The target is transcription elongation factor GreA from candidate phyla bacteria.

Target sequence: MSSSKTYISEEGLKNLKDELKLLKAQKRREVADRIEEAKKFGDLSENAEYSEALNAQEEMERRIAEIEGLLKKTVLFKKGRSDKNYVDIGSTVEVKFGNTVKIFTIVGSEEADPDEGKISNESPLGMALLSKKVGDIVDVKTPSKNIKYNITKIM

Starting minibinder sequence: SLYFKFIEKLFRKHIKFFGMDKKTGKKLMRILKKVIRKFEKAGGFDPNSEEDVRKFLKELFKQLKKKVPGNHKVWHLFDLFYLEVLFQ

Backbone model:
């Protein structure tokens, strides 16, 4: 059964809510400033600074709508009491590929960051790690080869 | 360069692996080739430098997010491609 819900950490949710609050306060102030400016000038069509302000406000409105949509779909994730026994969303795992060791953190797609080792629970690698335990050998099929890795630690 | 030809071939294999339609696949290849051209023109790219490879992958991800927003299948493709490129 497919879910339309998006997973987010407690910190991620707080950051979205804080950003939303800031954007809404900034929007209210900028709308008031625009109205005041429009009252001063009869023709605003050739004012480049006014056009840039309208574009910036449009981007702000777009971000507000995006955050509000995300907040309707989010499900908090956190480590449970048995998180060191099994890989779950929010787990940080150490894996071994031959002599190479890598650390991954399983997150929701909105917090994924390949450079920080944060992989989505919905990706092939993330899905392959979920519900596994230390000592498990996990296979990930790629177009070029089949990668086998060993889960050595769950943090 | 030979490295970027390998990268193109590998990315094309990932497009097929994830079952992208022809239109989306062509768009993804155009995006990749444009990013490759940017790095080739800048010069000094070292395929043995993890830092250089990461910079390339970061720019590719930036362009994918910009030009194919909201396509989670493309993002899952990128995660697996990223892993395979770095583990070469």
């Amino acid at each position: 059964m497919s879910s339309s819900k998006t997973y987010i950490s407690e910190e991620g949710l707080k950051n979205l809510k804080d950003e939303l609050k800031l954007l809404k306060a900034q929007k209210r102030r900028e709308v008031a400033d625009r109205i005041e400016e429009a009252k001063k000038f009869g023709d605003l069509s050739e004012n480049a600074e006014y056009s840039e302000a309208l574009n910036a406000q449009e981007e702000m409105e777009r971000r507000i709508a995006e955050i509000e949509g995300l907040l309707k779909k989010t499900v908090l994730f956190k480590k449970g009491r048995s998180d060191k026994n099994y890989v779950d969303i929010g787990s940080t795992v150490e894996v071994k590929f031959g002599n190479t060791v890598k650390i991954f953190t399983i997150v929701g797609s909105e917090e994924a960051d390949p450079d920080e080792g944060k992989i989505s629970n919905e990706s092939p690698l993330g899905m392959a790690l979920l519900s596994k335990k230390v000592g498990d050998i996990v296979d990930v099929k790629t177009p070029s080869k089949n990668i086998k890795y060993n889960i050595t630690k769950i943090m | 360069s030979l490295y970027f030809k390998f990268i193109e071939k590998l990315f094309r294999k990932h497009i097929k692996f994830f079952g992208m339609d022809k239109k989306t696949g062509k768009k993804l290849m155009r995006i990749l080739k444009k990013v490759i051209r940017k790095f080739e023109k800048a010069g000094g790219f070292d395929p043995n430098s993890e830092e250089d490879v990461r910079k390339f992958l970061k720019e590719l991800f930036k362009q994918l997010k910009k030009k194919v927003p909201g396509n989670h299948k493309v993002w899952h493709l990128f995660d697996l491609f990223y892993l395979e490129v770095l583990f070469q």

All structures and effects on binding described here are computed predictions, not measurements.

Problem. The binder's Trp75, on helix 4, has no steady contact with the target. Does Trp75Tyr hurt predicted binding?

Solution. No, it helps, and this variant becomes the running best. Tyr75 makes no steady contact either, but neighbouring His76 gains a hydrogen bond to target Ser120. The benefit may be indirect, with the smaller ring letting helix 4 settle differently.

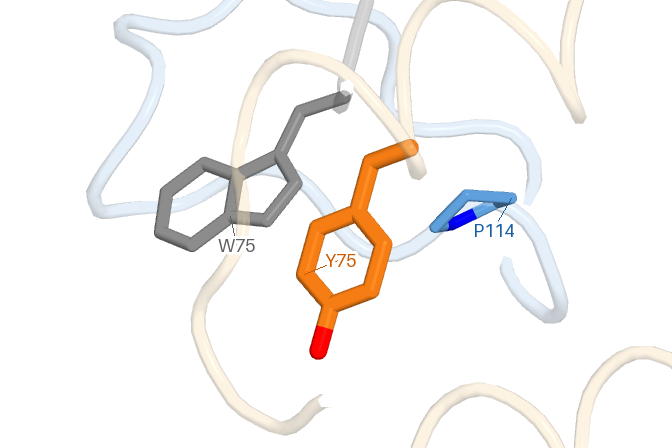
Trp75Tyr near target Pro114, with the old side chain in gray, the new one in orange and target residues in blue. Here and below, any dashes link polar atoms that lie close in one sampled model; the text follows the consensus of the predictions, so the two can differ.

Problem. On binder helix 4, Phe78 rests against target Pro114, while Leu83 grazes target Phe104, Leu125 and Tyr149. Would Phe78Pro+Leu83Met be a gain or a loss for binding?

Solution. A predicted loss, so the pair is dropped. Pro78 still meets Pro114 and Met83 lies against Tyr149, but binder His72 and His76 lose their hydrogen bonds to target Glu110 and Ser120. Proline may distort the helix, though this step does not separate the two substitutions.

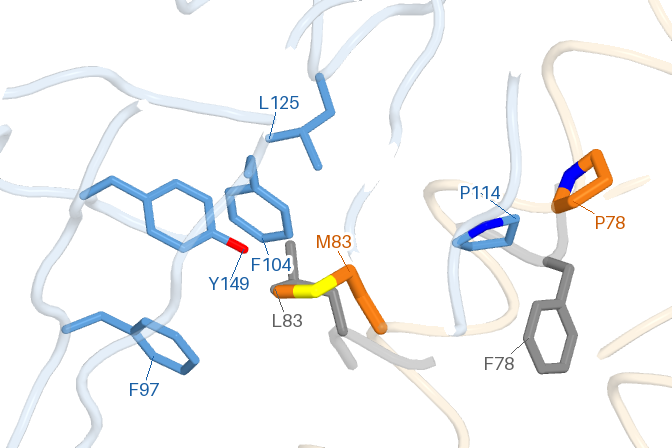
Phe78Pro+Leu83Met with target Phe97, Phe104, Pro114, Leu125 and Tyr149.

Problem. Phe61, on binder helix 3, brushes target Asp113 and Pro114, and Asp79, on helix 4, just reaches target Pro114, Ile119, Ser120 and Ser123. Does Phe61Met+Asp79Gln disrupt the association?

Solution. No, modelled association is about the same, and the running best stays. Gln79 sits against Pro114 and hydrogen-bonds to the Ser120 backbone, while Met61 has no steady contact. A gain at one position could be offsetting a loss at the other.

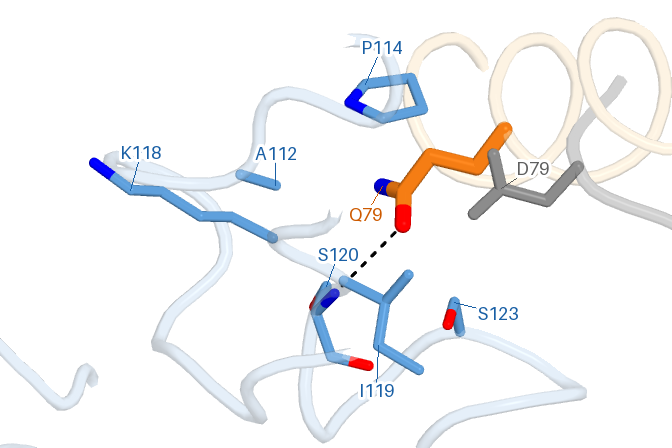
Asp79Gln among target Pro114, Ile119, Ser120 and Ser123.

Problem. His14, on binder helix 1, lies against target Pro143. Does His14Ala sacrifice binding strength?

Solution. Yes, predicted strength falls, and His14 is kept. Ala14 hardly reaches Pro143, and new contacts with that proline from binder Leu80 and Glu84 do not make up the difference. A ring probably covers the proline in a way that a methyl group cannot.

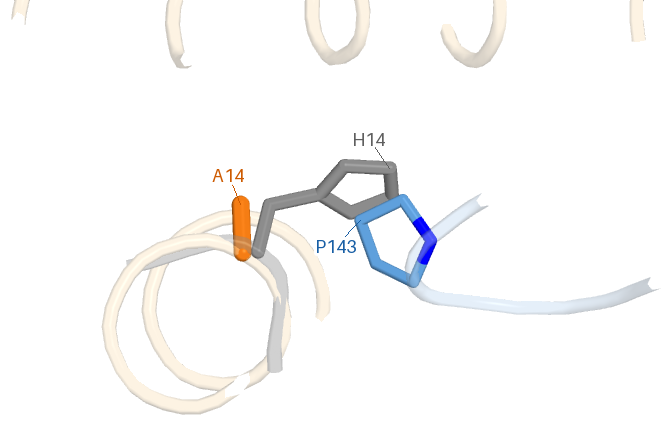
His14Ala beside target Pro143.

Problem. Phe87, at the end of binder helix 4, leans on target Phe97 and Lys102. With Phe87Asn, would the binder hold on more firmly?

Solution. No, it is predicted to hold about as firmly, and Phe87 stays. Asn87 hydrogen-bonds to target Lys102 and Tyr149 and, through its own backbone, to Lys145. These polar contacts seem to be a fair exchange for aromatic packing.

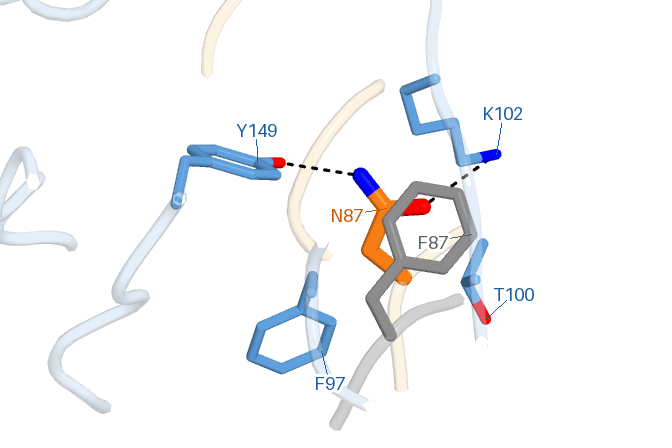
Phe87Asn with target Phe97, Thr100, Lys102 and Tyr149.

Problem. Glu84, on binder helix 4, hydrogen-bonds to target Thr142 and Ser144. Would Glu84Asp be a step backward?

Solution. No, in the prediction it is more like standing still, and Glu84 remains. Asp84 bonds to the same residues and also presses against Thr142. This target loop apparently accepts a carboxylate on either length of side chain.

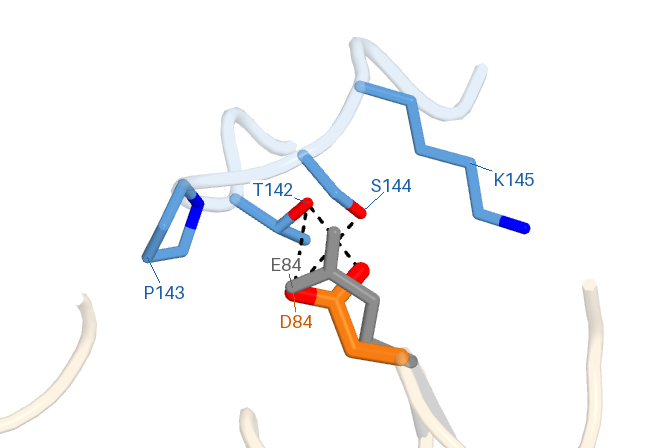
Glu84Asp with target Thr142, Pro143, Ser144 and Lys145, the old binder laid onto the new pose.

Problem. Arg54, on binder helix 3, sits near the like charge of target Lys102, and Leu80, on helix 4, rests on target Thr142. Does Arg54Tyr+Leu80Ser hurt binding?

Solution. Yes, predicted binding suffers greatly, and both are discarded. The binder can no longer be placed reliably on the target, so there are no new contacts to interpret. Losing leucine's nonpolar bulk is a plausible cause, but the arginine's replacement could matter too.

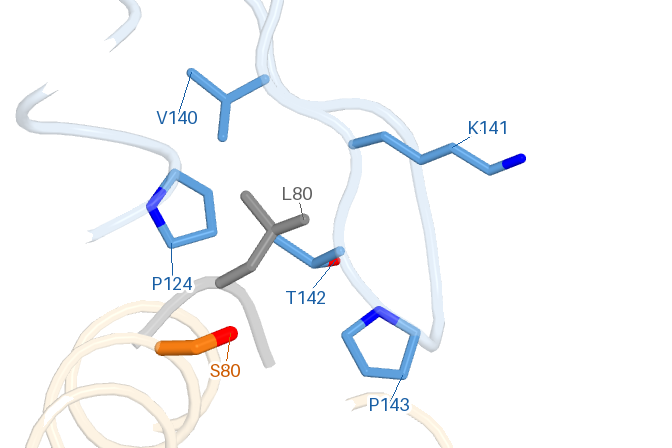
Leu80Ser with target Pro124 and the stretch from Val140 to Pro143.

Problem. Phe18, on binder helix 1, covers target Pro124. Would Phe18Trp be a gain or a loss for binding?

Solution. A computed loss, so Phe18 stays. Trp18 still covers Pro124, but contacts shift around it. Although binder Glu50 gains a salt bridge to target Lys102, binder Phe17 leaves target Lys141 and Thr142, and binder His76 loses its bond to target Ser120. The larger ring may nudge the helices out of place.

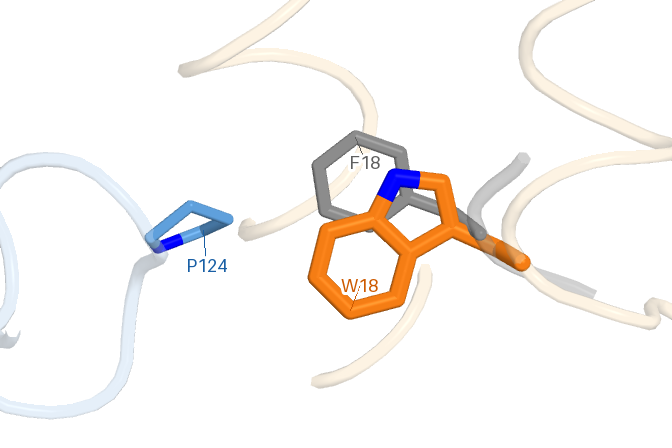
Phe18Trp beside target Pro124.

Problem. Binder His76, on helix 4, hydrogen-bonds to target Ser120 and touches Glu122 and Ser123, while binder Phe87 meets target Phe97 and Lys102. Does His76Asn+Phe87Asn disrupt the association?

Solution. No, predicted association is essentially unaffected, and neither is carried forward. Asn76 retains only the Ser123 contact, while Asn87 touches Phe97 and bonds through its backbone to target Lys145. New packing elsewhere, such as binder Leu83 against target Ile147, may compensate for the missing rings.

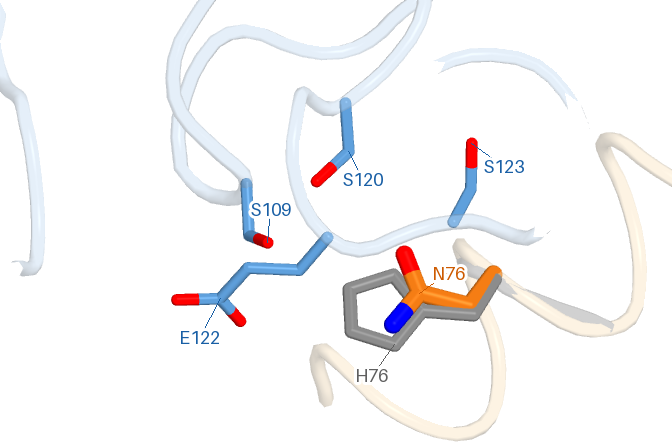
His76Asn with target Ser109, Ser120, Glu122 and Ser123, the old binder superimposed on the new pose.

Problem. Lys13, on binder helix 1, touches target Pro143. Does Lys13Ala sacrifice binding strength?

Solution. No, modelled strength is preserved, and the running best is unchanged. Ala13 still touches Pro143, which suggests that lysine's length and charge add little here. The same truncation is costly one position along, at His14.

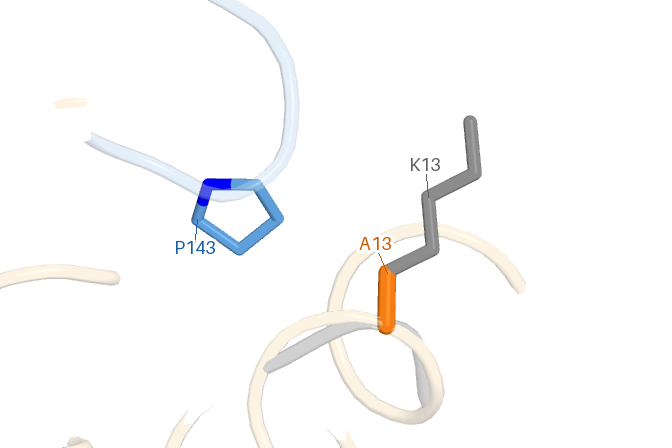
Lys13Ala beside target Pro143, the old binder laid onto the new pose.

Problem. Tyr82, on binder helix 4, has no consistent target contact in the running best. Would Tyr82Ser give a firmer hold?

Solution. No, the expected hold is about the same, and Tyr82 stays. Ser82 finds no partner either, and packing is both gained and lost elsewhere. The ring seems to contribute little in this version of the binder.

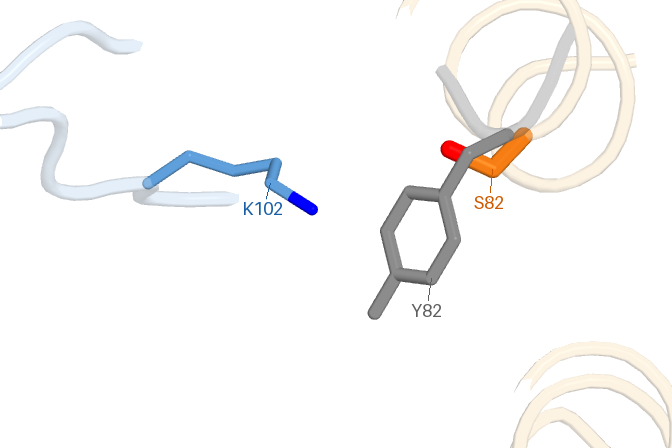
Tyr82Ser with target Lys102.

Problem. Binder Tyr75 has no steady partner, and Asp79 only skims target Pro114, Ile119, Ser120 and Ser123. Would Tyr75Val+Asp79Phe set the binder back?

Solution. No, predicted binding stays roughly level, and the pair is not adopted. Val75 grazes target Ala112, while Phe79 nestles against target Phe104, Pro114 and Ile119. There appears to be room for a larger residue at 79, but the added packing brings no net benefit in this pairing.

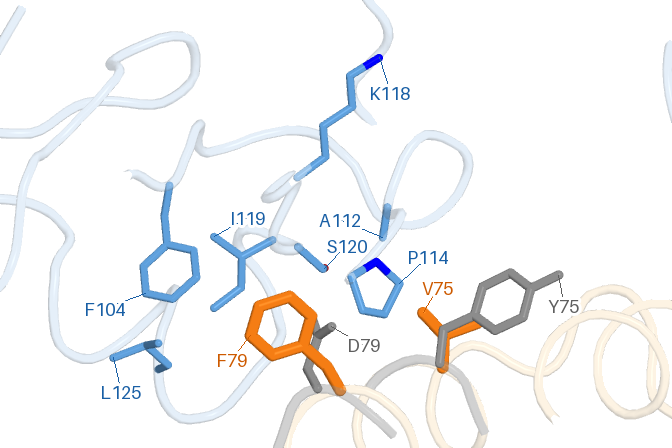
Tyr75Val+Asp79Phe with target Phe104, Ala112, Pro114 and Ile119.

Problem. On binder helix 3, Lys58 has no steady target contact in the running best, and Phe61 lightly touches target Asp113 and Pro114. Does Lys58Arg+Phe61Arg hurt binding?

Solution. No, it helps predicted binding greatly, and both enter the running best. Arg58 lies against target Asp115 and forms a salt bridge with it. Arg61 does the same with target Asp113 and also hydrogen-bonds to the Ala112 backbone. Positive charge probably suits this acidic loop, though this step alone cannot divide the credit.

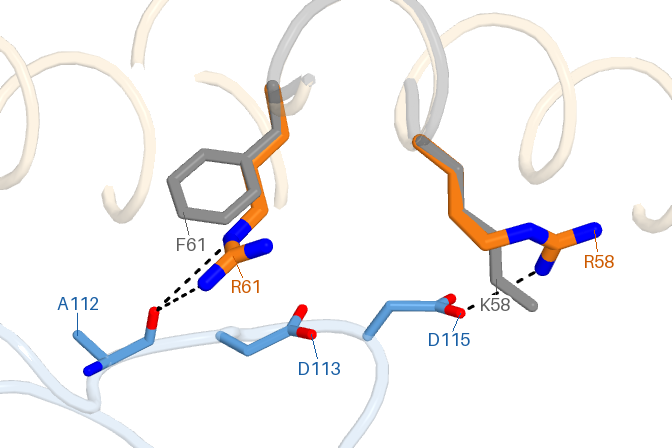
Lys58Arg+Phe61Arg with target Ala112, Asp113 and Asp115, the old binder superimposed on the new pose.

Problem. Pro69, in a binder loop, grazes target Glu66. Binder His76 now hydrogen-bonds to target Ser109 and Ser120 and rests against Glu122 and Ser123. Would Pro69Lys+His76Glu be a gain or a loss?

Solution. A large predicted loss, and neither is kept. Lys69 has no steady contact, and Glu76 gives up the histidine's hydrogen bonds while bringing negative charge close to Glu122. Binder His72 also loses hold of target Glu110. Charge repulsion is a likely cause, although removing the proline may loosen the loop as well.

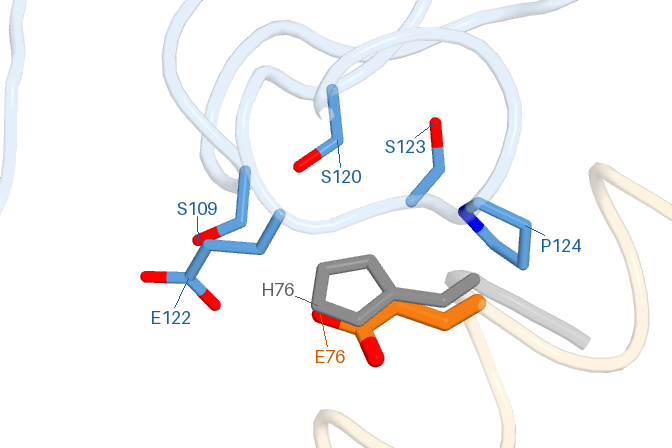
His76Glu with target Ser109, Ser120, Glu122 and Ser123.

Problem. Phe17, on binder helix 1, spans target Lys141, Thr142 and Pro143, and binder His76 engages target Ser109, Ser120, Glu122 and Ser123. Does Phe17Met+His76Asn disrupt the association?

Solution. No, computed association hardly changes, and the running best stands. Met17 spans the same stretch, and Asn76 reproduces the histidine's hydrogen bonds and packing. An uncharged polar side chain seems sufficient at 76, as does a flexible nonpolar one at 17.

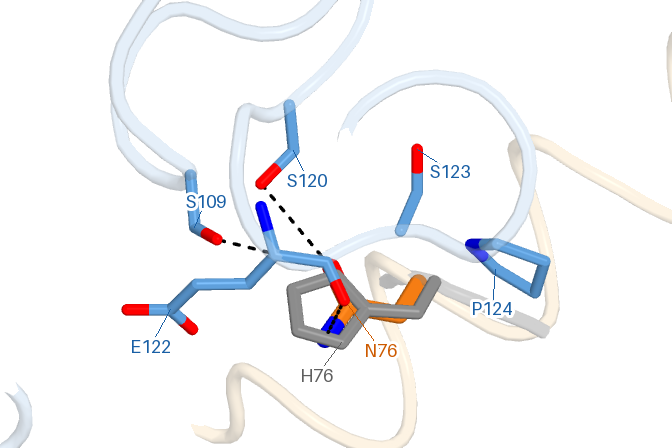
His76Asn with target Ser109, Ser120, Glu122 and Ser123.

Problem. Binder Asp79 now rests against target Pro114. Does Asp79Glu sacrifice binding strength?

Solution. No, predicted strength improves, and Glu79 joins the running best. It contacts target Pro114 and Ile119 and hydrogen-bonds to Ser123 and the Ser120 backbone. The extra methylene probably brings the carboxylate within easy reach of those partners. Similarly long glutamine gives no gain in its earlier step, but it lacks the charge and the Ser123 bond and comes paired with Phe61Met.

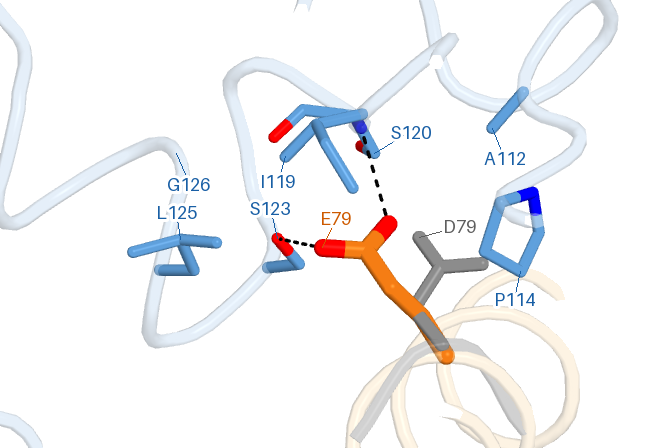
Asp79Glu among target Pro114, Ile119, Ser120 and Ser123.

Problem. Binder Arg58 lies against target Asp115 in a salt bridge. With Arg58Lys, would the binder hold on more firmly?

Solution. No, the modelled hold is about as firm, and Arg58 stays. Lys58 makes the same contacts, so either positive residue seems to serve. Since undoing this half of Lys58Arg+Phe61Arg changes so little, Arg61 probably accounts for most of that gain.

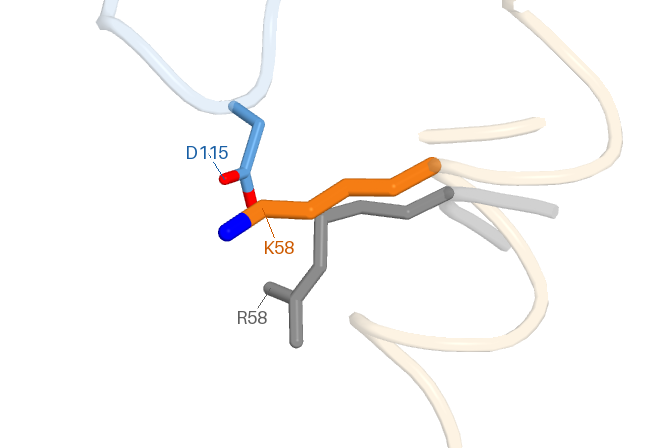
Arg58Lys beside target Asp115.

Problem. Binder His14 still lies against target Pro143. Would His14Tyr be a step backward?

Solution. No, predicted binding stands about still, and His14 is retained. Tyr14 also covers Pro143, and binder Gln88 gains packing against target Lys145. Together with the loss for alanine, this suggests that the position needs a ring's bulk more than histidine in particular.

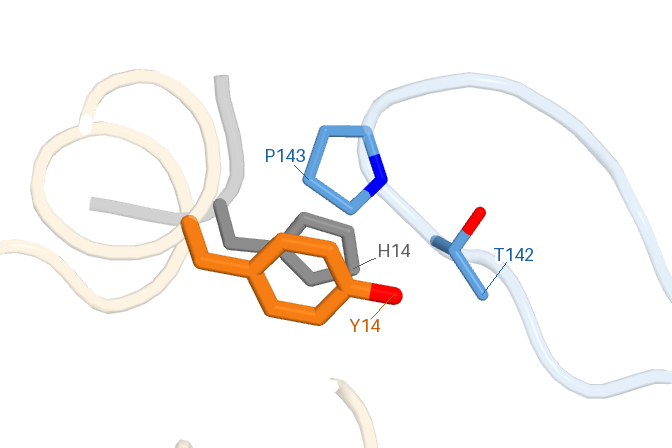
His14Tyr with target Thr142 and Pro143.

The best design overall carries Lys58Arg+Phe61Arg+Trp75Tyr+Asp79Glu. It is predicted to bind far better than the start, and its interface is modelled with confidence.

Final sequence: SLYFKFIEKLFRKHIKFFGMDKKTGKKLMRILKKVIRKFEKAGGFDPNSEEDVRKFLRELRKQLKKKVPGNHKVYHLFELFYLEVLFQ

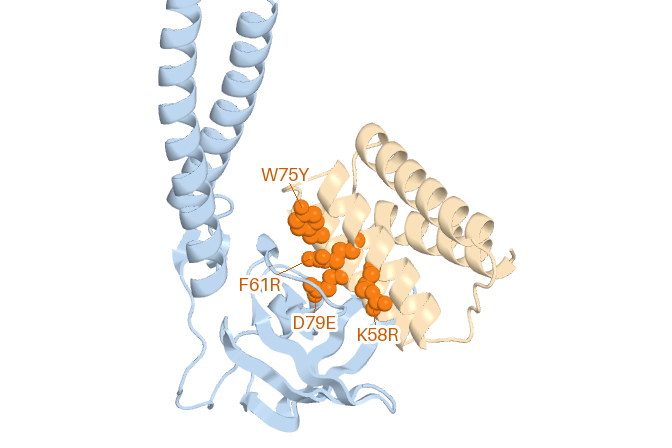
The whole final complex, with the target in pale blue, the binder in pale orange and side chains that differ from the start as orange spheres.

The predictions favor positive charge on binder helix 3, facing target Asp113 and Asp115: arginine at 61, and arginine or lysine at 58. On helix 4 they favor polar groups that reach the target's hydroxyls and backbone. That means glutamate at 79 for Ser120 and Ser123, histidine or asparagine at 76 for Ser109 and Ser120, and either acidic residue at 84 for Thr142 and Ser144. Tyrosine is preferred to tryptophan at binder position 75, without a direct contact to explain it.

Packing completes the modelled interface, with a ring at binder position 14 over target Pro143, phenylalanine at 18 over target Pro124, and phenylalanine or methionine at 17 along target Lys141 to Pro143. Binder positions 13, 82 and 87 tolerate the smaller residues tried there.

The predictions disfavor shrinking binder position 14 to alanine or enlarging 18 to tryptophan. Less certainly, because each is tested only in a pair, they warn against proline at 78 within helix 4, serine in place of Leu80, and negative charge at 76 beside the target's Glu122.